# Substitutions in a minibinder against an AbrB family regulator

Our target is an AbrB family transcriptional regulator from Desulfurococcales.

Target sequence: MLRRREVKVREVVGRKVVNKKEYRYTYYTLPLNIYIPKHVVEKYDKDYVLEINTETGEIRAFPKKLKENVPQVEATQ

Starting binder: GPNRIILIVEVPEDENGRVPRVRGLRVSSRRGVRRVEMRSEARDGILTVTVYIYLRVPFREELIDDLNVDLIIQ

Predicted starting complex, target first:
């Protein structure tokens, strides 16, 4: 069964200490700690789709706007 | 077949046509991870990263919440 849910990319501030000096970095993450590049958020907003096939264990993640031209989603295969 | 999760992440190229790359991958679970494989392919301006996570237990949807996947794409 294919299940679809929309998720929001979250902004996360990370810290790294190298040679006793702290560096701060901003990351953009999905569930499962998937870090995506900033340009994706800038162009496609924070809207991602997660499609979960509960029979095969496939989890597909893609920007919602990347597939806007497919208004009908077959979710019952 | 083996117990597994297949994580497929699509990441478009930037405005300059630069396709991002996988910079890091770490996978762990309290249920045990037997093996992790990763492949990536750039096609038509989209990087597709496929991560195969082989588990020690049968796949169930709630196991997704038990995973710690640090996948870094830049």
């Amino acid at each position: 069964m294919l299940r679809r849910r929309e998720v929001k990319v979250r902004e996360v501030v990370g810290r790294k200490v190298v040679n006793k000096k702290e560096y701060r970095y901003t990351y953009y993450t999905l569930p499962l700690n998937i870090y995506i590049p900033k340009h994706v958020v800038e162009k496609y907003d924070k809207d991602y789709v997660l499609e979960i096939n509960t029979e095969t264990g496939e989890i597909r993640a893609f920007p919602k706007k990347l597939k806007e031209n497919v208004p009908q989603v077959e979710a019952t295969q | 077949g083996p117990n597994r999760i297949i994580l497929i992440v699509e990441v478009p190229e930037d405005e300059n046509g630069r396709v991002p790359r996988v910079r890091g991958l770490r996978v762990s679970s309290r249920r045990g991870v037997r093996r992790v494989e990763m492949r990536s392919e750039a096609r038509d301006g989209i990087l597709t990263v496929t991560v195969y996570i082989y588990l020690r237990v049968p796949f169930r949807e709630e196991l997704i919440d038990d995973l710690n996947v640090d996948l870094i794409i830049q």

Plausible as they may be, the structures and binding effects we discuss are all computed predictions, not measurements.

## 1. I72V

We begin with I72V, and the variant is predicted to bind worse than its parent sequence, the starting binder. Ile72, on the binder's fifth strand, rests against the target's Tyr35. Valine keeps that contact, and binder Glu61 picks up target Arg3. With one carbon fewer, valine may cover the aromatic ring less well in this setting. We keep the parent sequence.

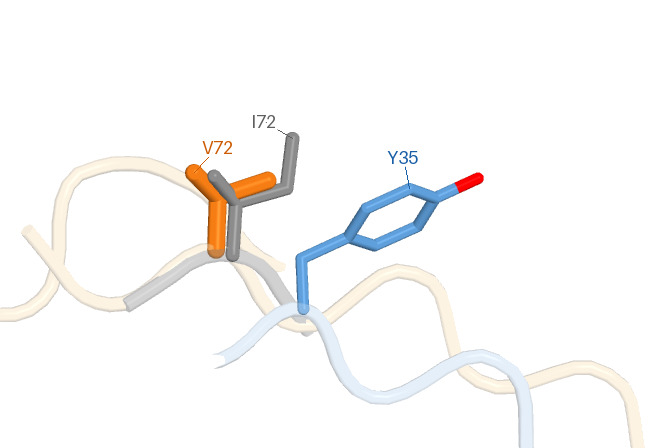
I72V beside target Tyr35, with the old side chain in gray, the new one in orange and the target in blue. In every panel, a dashed line is a polar contact in that particular model; the text counts only contacts that most of the models share.

## 2. R30K and I72V

Now we pair R30K with I72V, and predicted binding is again reduced. Neither arginine nor lysine at binder loop position 30 holds a lasting contact with the target, while Val72 still meets target Tyr35. Exchanging one positive side chain for another does not rescue I72V.

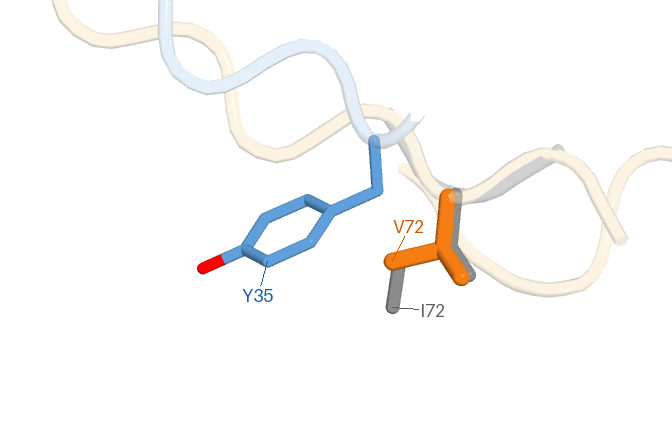
I72V, shown with target Tyr35.

## 3. V9L and P12W

With V9L and P12W, the binder is predicted to bind far worse. Both lie on its first strand. In the parent sequence, Val9 touches target Ile34, while Pro12 nestles among target Val40, Tyr44, Pro63 and Leu66, its backbone hydrogen-bonded to His39. The variant has no reliable placement on the target. Larger side chains may crowd these sites, but we cannot divide the blame.

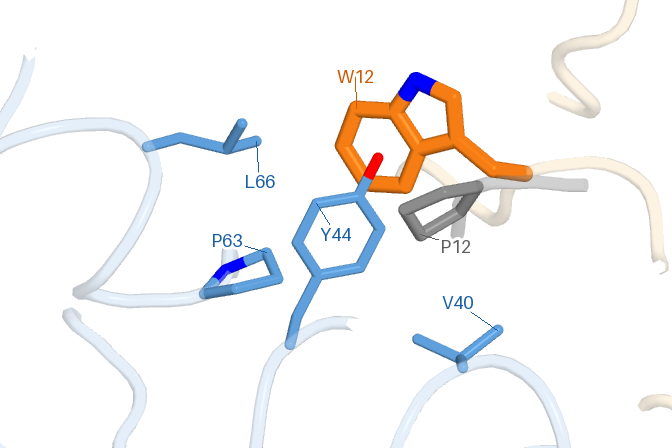
P12W with target Val40, Tyr44, Pro63 and Leu66.

## 4. S40E

Next comes S40E, which reduces predicted binding. This position on the binder's third strand makes no persistent target contact as serine or as glutamate. Binder Pro12 loses touch with target Leu66, but the contacts offer no clear explanation.

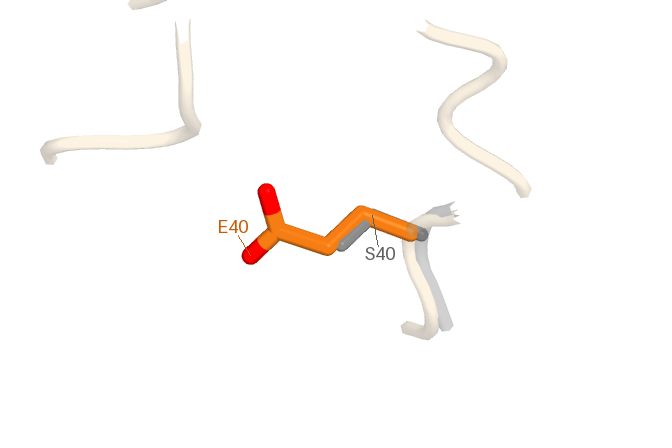
S40E, with no target residue near enough to draw.

## 5. P12V and L71M

The variant carrying P12V and L71M is predicted to bind worse. In the parent sequence, Pro12 occupies its largely hydrophobic niche, and Leu71 lies against target Ile34 while pairing its backbone with target Asn33 and Tyr35. The new binding geometry is uncertain. Losing proline's rigid ring could matter, as could methionine's flexibility.

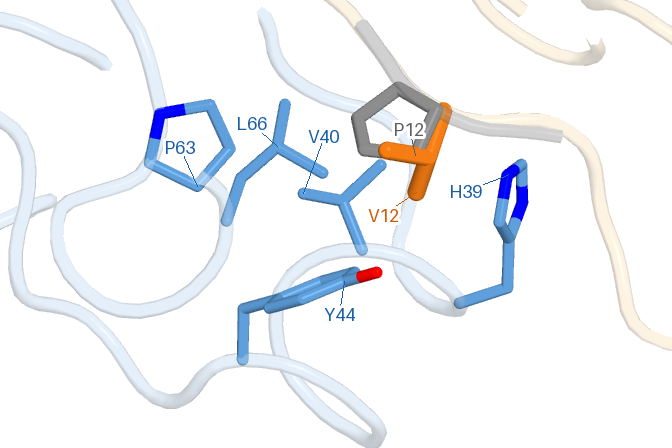
P12V among target His39, Val40, Tyr44, Pro63 and Leu66.

## 6. I5E and I72F

Take I5E together with I72F: predicted binding is reduced. Binder Ile5 normally contacts target Ile59, and binder Ile72 contacts target Tyr35, but the variant cannot be positioned with confidence. A charge beside a hydrophobic side chain is plausibly costly, though the bulkier phenylalanine may contribute too.

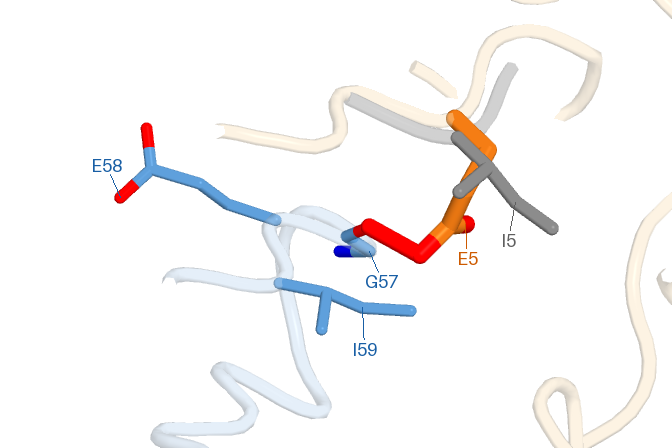
I5E near target Gly57, Glu58 and Ile59.

## 7. Y52N

For Y52N, predicted binding is reduced. Tyr52, on the binder's fourth strand, has no stable contact with the target, yet its replacement leaves the complex poorly defined. Perhaps the effect runs through the binder's own fold, since asparagine generally suits a strand less well than tyrosine.

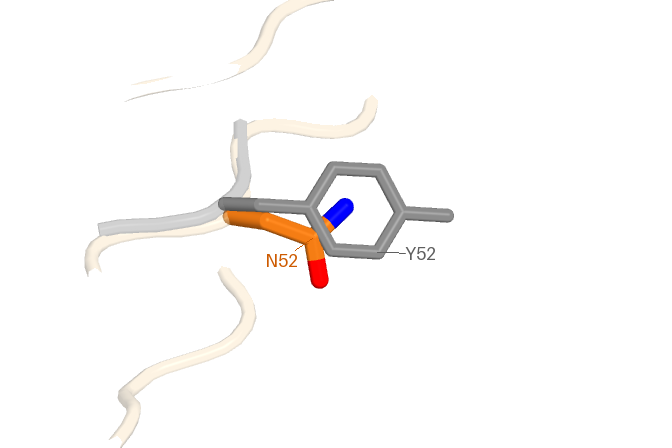
Y52N, with no target residue within drawing range.

## 8. R31D

R31D reverses a charge in a binder loop, and the variant is predicted to bind worse. Arg31 does not engage the target consistently, and the aspartate version yields no trustworthy arrangement. The contacts leave this result unexplained.

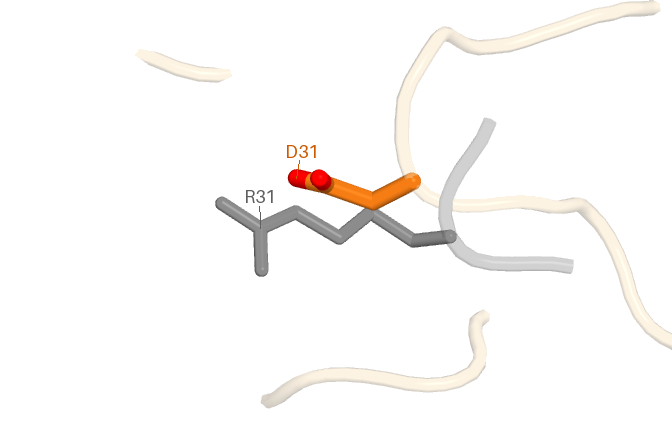
R31D, with no target residue close enough to show.

## 9. F59Q

The substitution F59Q reduces predicted binding. From a binder loop, Phe59 lays its ring against target Thr54 and Gly57. With glutamine, the binder's placement becomes doubtful, so we can only infer that a broad nonpolar face serves better here than a polar amide. Our parent sequence is still the starting binder.

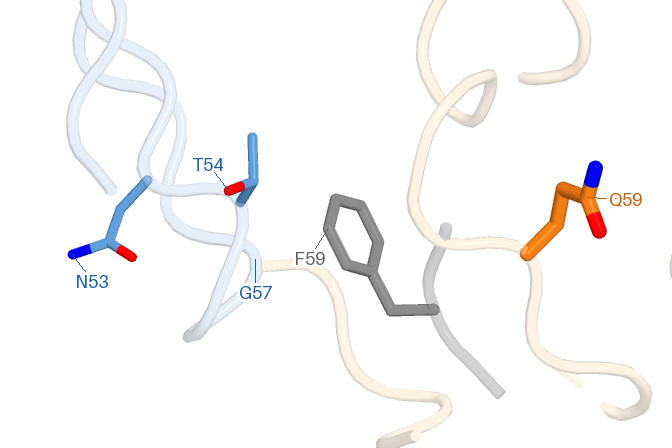
F59Q overlaid on the parent's pose, with target Asn53, Thr54 and Gly57.

## 10. I5T and L7V

Now consider I5T with L7V. This variant is predicted to bind better, and it becomes the parent sequence. On the first strand, Thr5 trades isoleucine's contact with target Ile59 for a hydrogen bond to the backbone of target Gly57. Val7 touches target Leu32, where leucine reached Ile34 and Ile59.

Elsewhere, binder Phe59 and Glu61 gain contact with target Ile52, and binder Asp70 pairs its backbone with target Asn33. Binder Pro12 lets go of target Leu66, and Phe59 of target Thr54. Threonine is attractive because it keeps a strand-friendly branched shape while adding a hydroxyl, but the gain belongs to the pair.

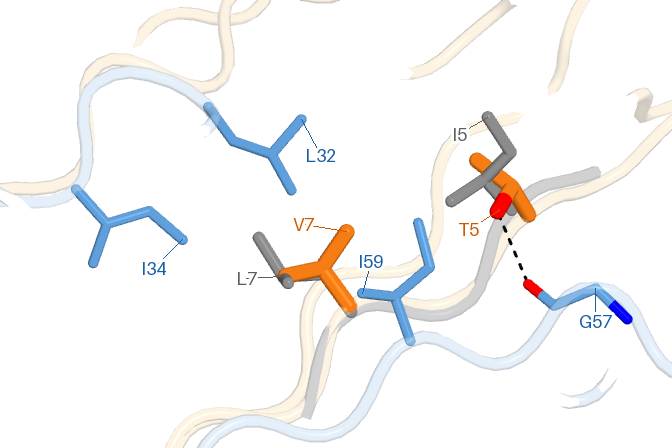
L7V and I5T with target Leu32, Ile34, Gly57 and Ile59.

## 11. E13N and N68D

Adding E13N and N68D greatly reduces predicted binding. Both are in binder loops. Glu13 only grazes target His39, whereas Asn13 hydrogen-bonds to it through the backbone. Asn68 brushes target Leu32 and Asn33, whereas Asp68 settles against Asn33. These firmer contacts do not explain the loss, although moving a negative charge might play a part.

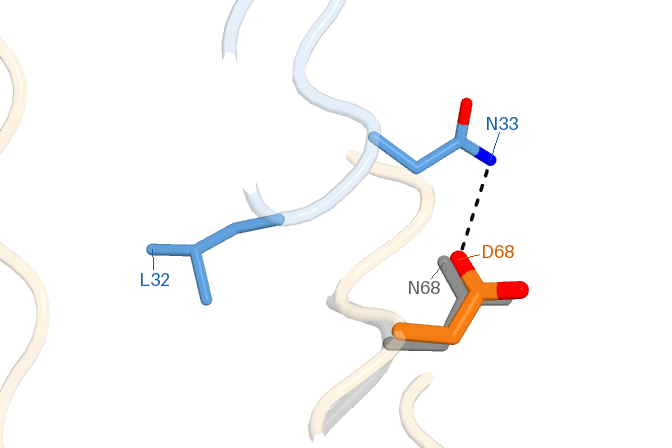
N68D beside target Leu32 and Asn33.

## 12. T5E

With T5E alone, the binder is predicted to bind far worse. Thr5 hydrogen-bonds to the backbone of target Gly57, while the glutamate variant has no dependable pose. Glutamate is longer, charged and lacks the hydroxyl, and any of these differences could be responsible.

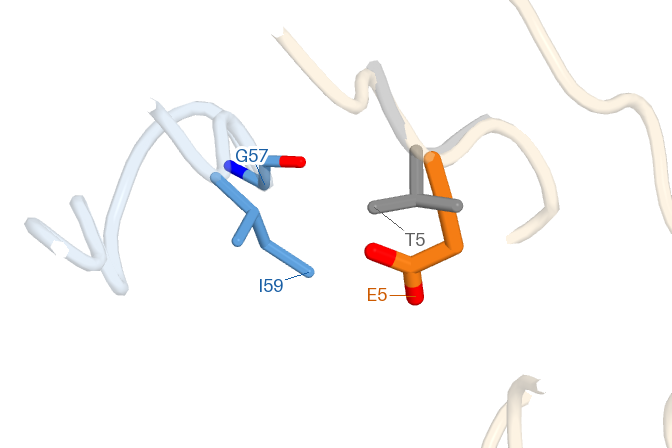
T5E superimposed on the parent's pose, with target Gly57 and Ile59.

## 13. T5K

T5K puts the opposite charge there, and predicted binding is also greatly reduced. Again we cannot place the binder reliably or follow its bond to target Gly57. Since both charges fare badly, the likely lesson is that long, charged side chains do not suit this spot near target Ile59. Thr5 stays.

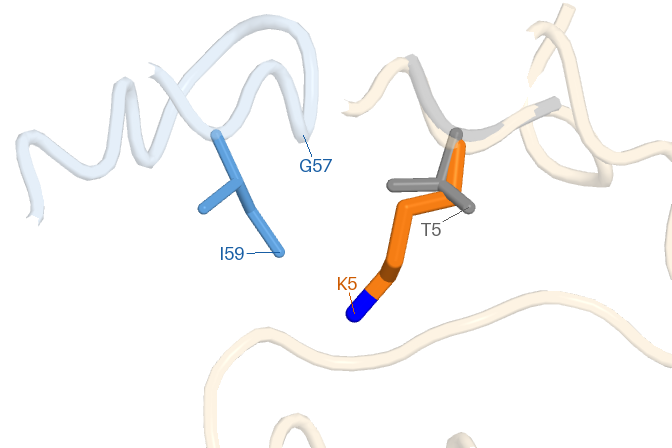
T5K next to target Gly57 and Ile59.

## 14. V7W

The V7W variant is predicted to bind far worse. Val7 touches only target Leu32, while tryptophan also reaches Ile34 and Ile59, and binder Pro2 gains target Thr56. But look at the neighbours: binder Leu67 and Val69 lose their packing against target Leu32, and binder Asp70 loses its backbone pairing with target Asn33. The large ring seems to push this binder loop aside.

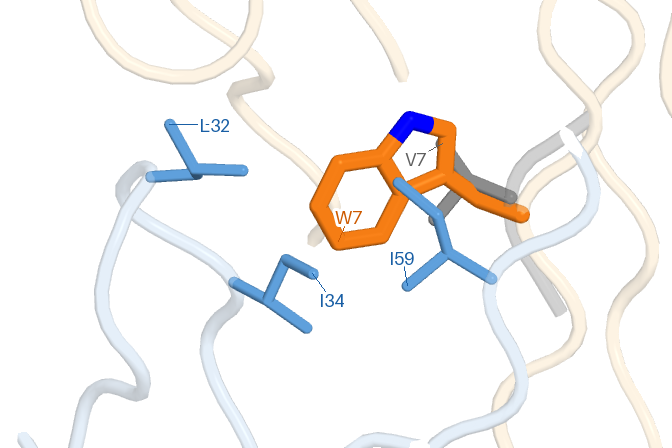
V7W with target Leu32, Ile34 and Ile59.

## 15. V69A

With V69A, predicted binding is improved, and we carry it forward. In the loop before the binder's fifth strand, valine and alanine both touch target Leu32 and form a backbone hydrogen bond with it. The contacts therefore do not reveal the cause. A smaller, unbranched side chain may let the loop settle more comfortably.

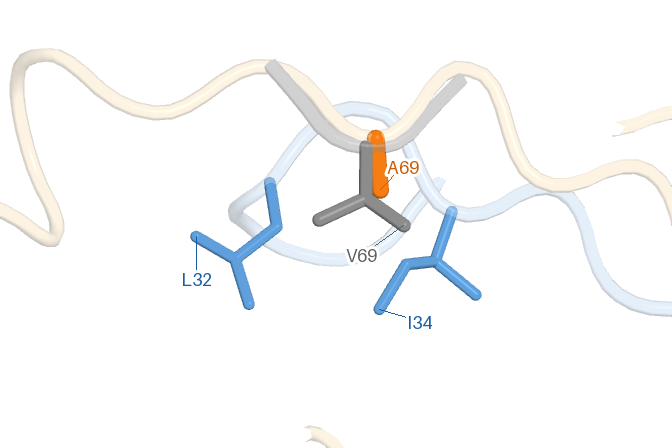
V69A near target Leu32 and Ile34.

## 16. I6W and I73Y

Together, I6W and I73Y greatly reduce predicted binding. Binder Ile6 pairs its backbone with target Gly57 and Ile59 and leans on Glu58. Binder Ile73 pairs with target Tyr35 and leans on Pro37. The variant's pose is unresolved. Large aromatics may disturb the pairing of either strand, and we cannot tell which.

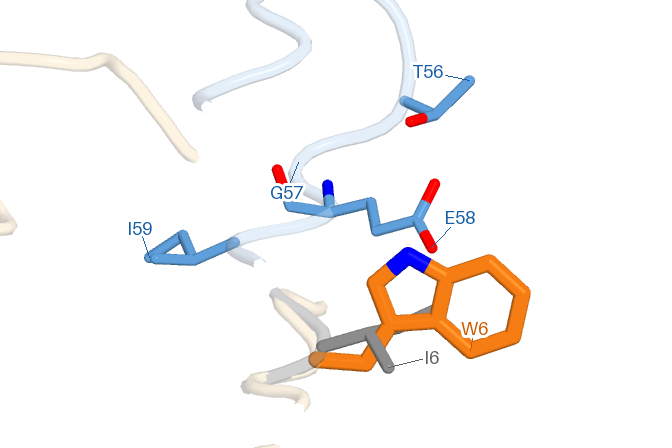
I6W alongside target Thr56, Gly57, Glu58 and Ile59.

## 17. V9L and A69V

Combine V9L with A69V, and the binder is predicted to bind far worse. In the parent sequence, Val9 meets target Ile34 and Ala69 meets target Leu32; the variant's contacts are too uncertain to read. A69V undoes an earlier gain, and V9L has now appeared in two large losses, which suggests limited room at position 9.

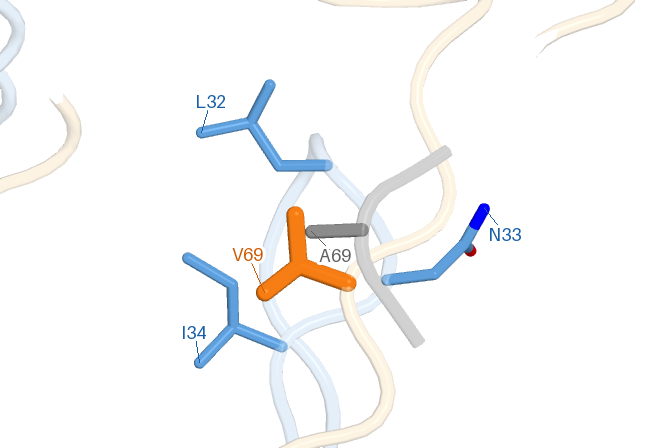
A69V with target Leu32, Asn33 and Ile34.

## 18. V7L and I72V

For V7L with I72V, predicted binding is improved, giving us a new parent sequence. Leu7 keeps valine's contact with target Leu32 and extends to Ile34 and Ile59, like tryptophan but without the lost loop contacts. Ile72 by now only skims target Tyr35, whereas Val72 sits against it.

Remember that I72V alone was unfavorable in the starting binder. Either its effect depends on the surrounding sequence or Leu7 outweighs its cost; this pair cannot tell us.

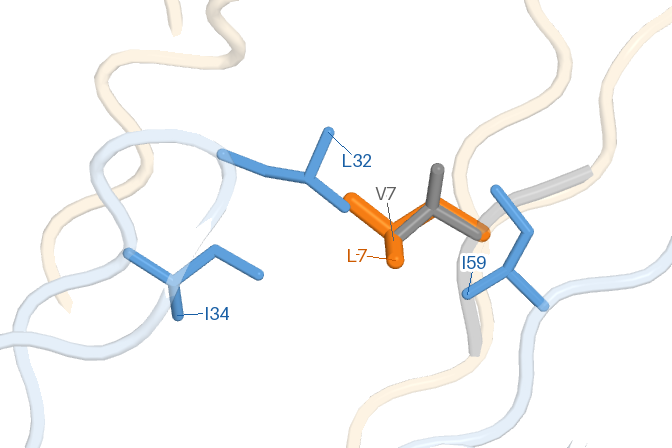
V7L among target Leu32, Ile34 and Ile59.

## 19. P12S and I73T

The variant with P12S and I73T is predicted to bind far worse, so we keep the parent sequence. There, Pro12 fits against target Val40, Tyr44, Pro63 and Leu66, and binder Ile73 against target Pro37. No convincing pose emerges for the variant. Both substitutions put small polar groups at nonpolar contacts, which plausibly weakens the packing.

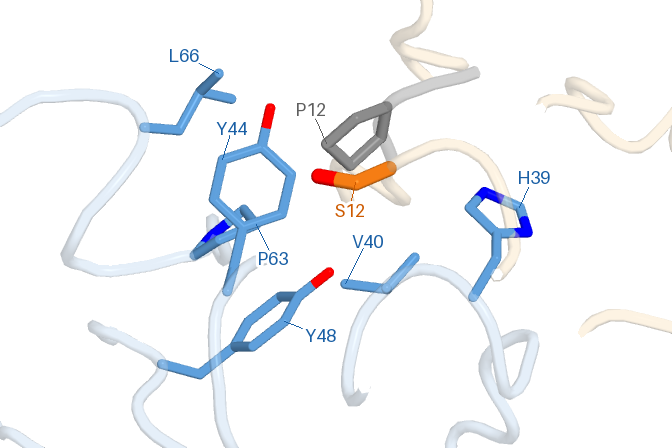
P12S laid onto the parent's pose, with target His39, Val40, Tyr44, Tyr48, Pro63 and Leu66.

## What this target wants from a binder

The best design is variant 18, which has a confidently modelled interface and is predicted to bind far better than the starting binder. It carries I5T, V69A and I72V, with position 7 back at leucine.

Final binder: GPNRTILIVEVPEDENGRVPRVRGLRVSSRRGVRRVEMRSEARDGILTVTVYIYLRVPFREELIDDLNADLVIQ

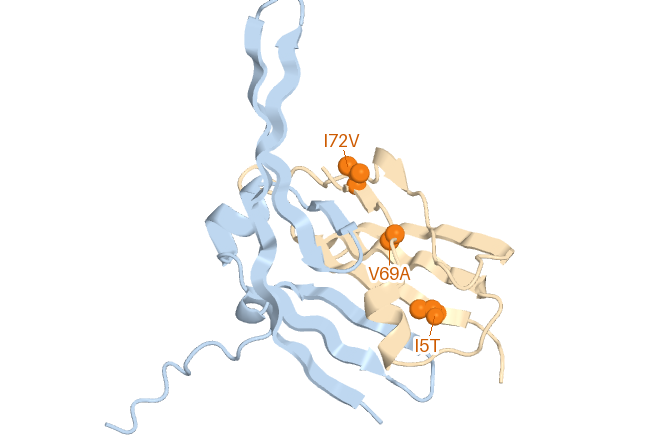
The final complex, with the target in pale blue, the binder in pale orange and side chains that differ from the start as orange spheres.

So what do the predictions favor? First, backbone pairing along two stretches of the target. Binder Ile6, Ile8 and Glu10 pair with target Gly57, Ile59 and Ala61, while binder Ala69, Asp70, Leu71 and Ile73 pair with target Leu32, Asn33 and Tyr35.

Second, they favor nonpolar side chains of the right size. Binder Leu7, Val9, Ile64, Leu67 and Leu71 cover the patch formed by target Leu32, Ile34 and Ile59. Around it, the best design keeps Pro12, Phe59 and Ile73, with a small alanine at 69 and a valine at 72 whose own value is unsettled. Short, polar threonine suits position 5 far better than glutamate or lysine, although its hydrogen bond is not among the final design's main contacts. Salt bridges complete the modelled interface, from binder Glu10 to target Arg60 and Lys67, and from binder Glu61 to target Arg3 and Arg5, though no variant tests them.

Finally, the predictions argue against long charged residues at binder position 5, tryptophan at 7 and glutamine at 59. More tentatively, because the evidence comes from paired substitutions, they discourage enlarging Ile6 or Val9 and replacing Pro12 or Ile73. Even binder positions without a lasting target contact, such as 31, 40 and 52, deserve care, since substitutions there also reduce predicted binding.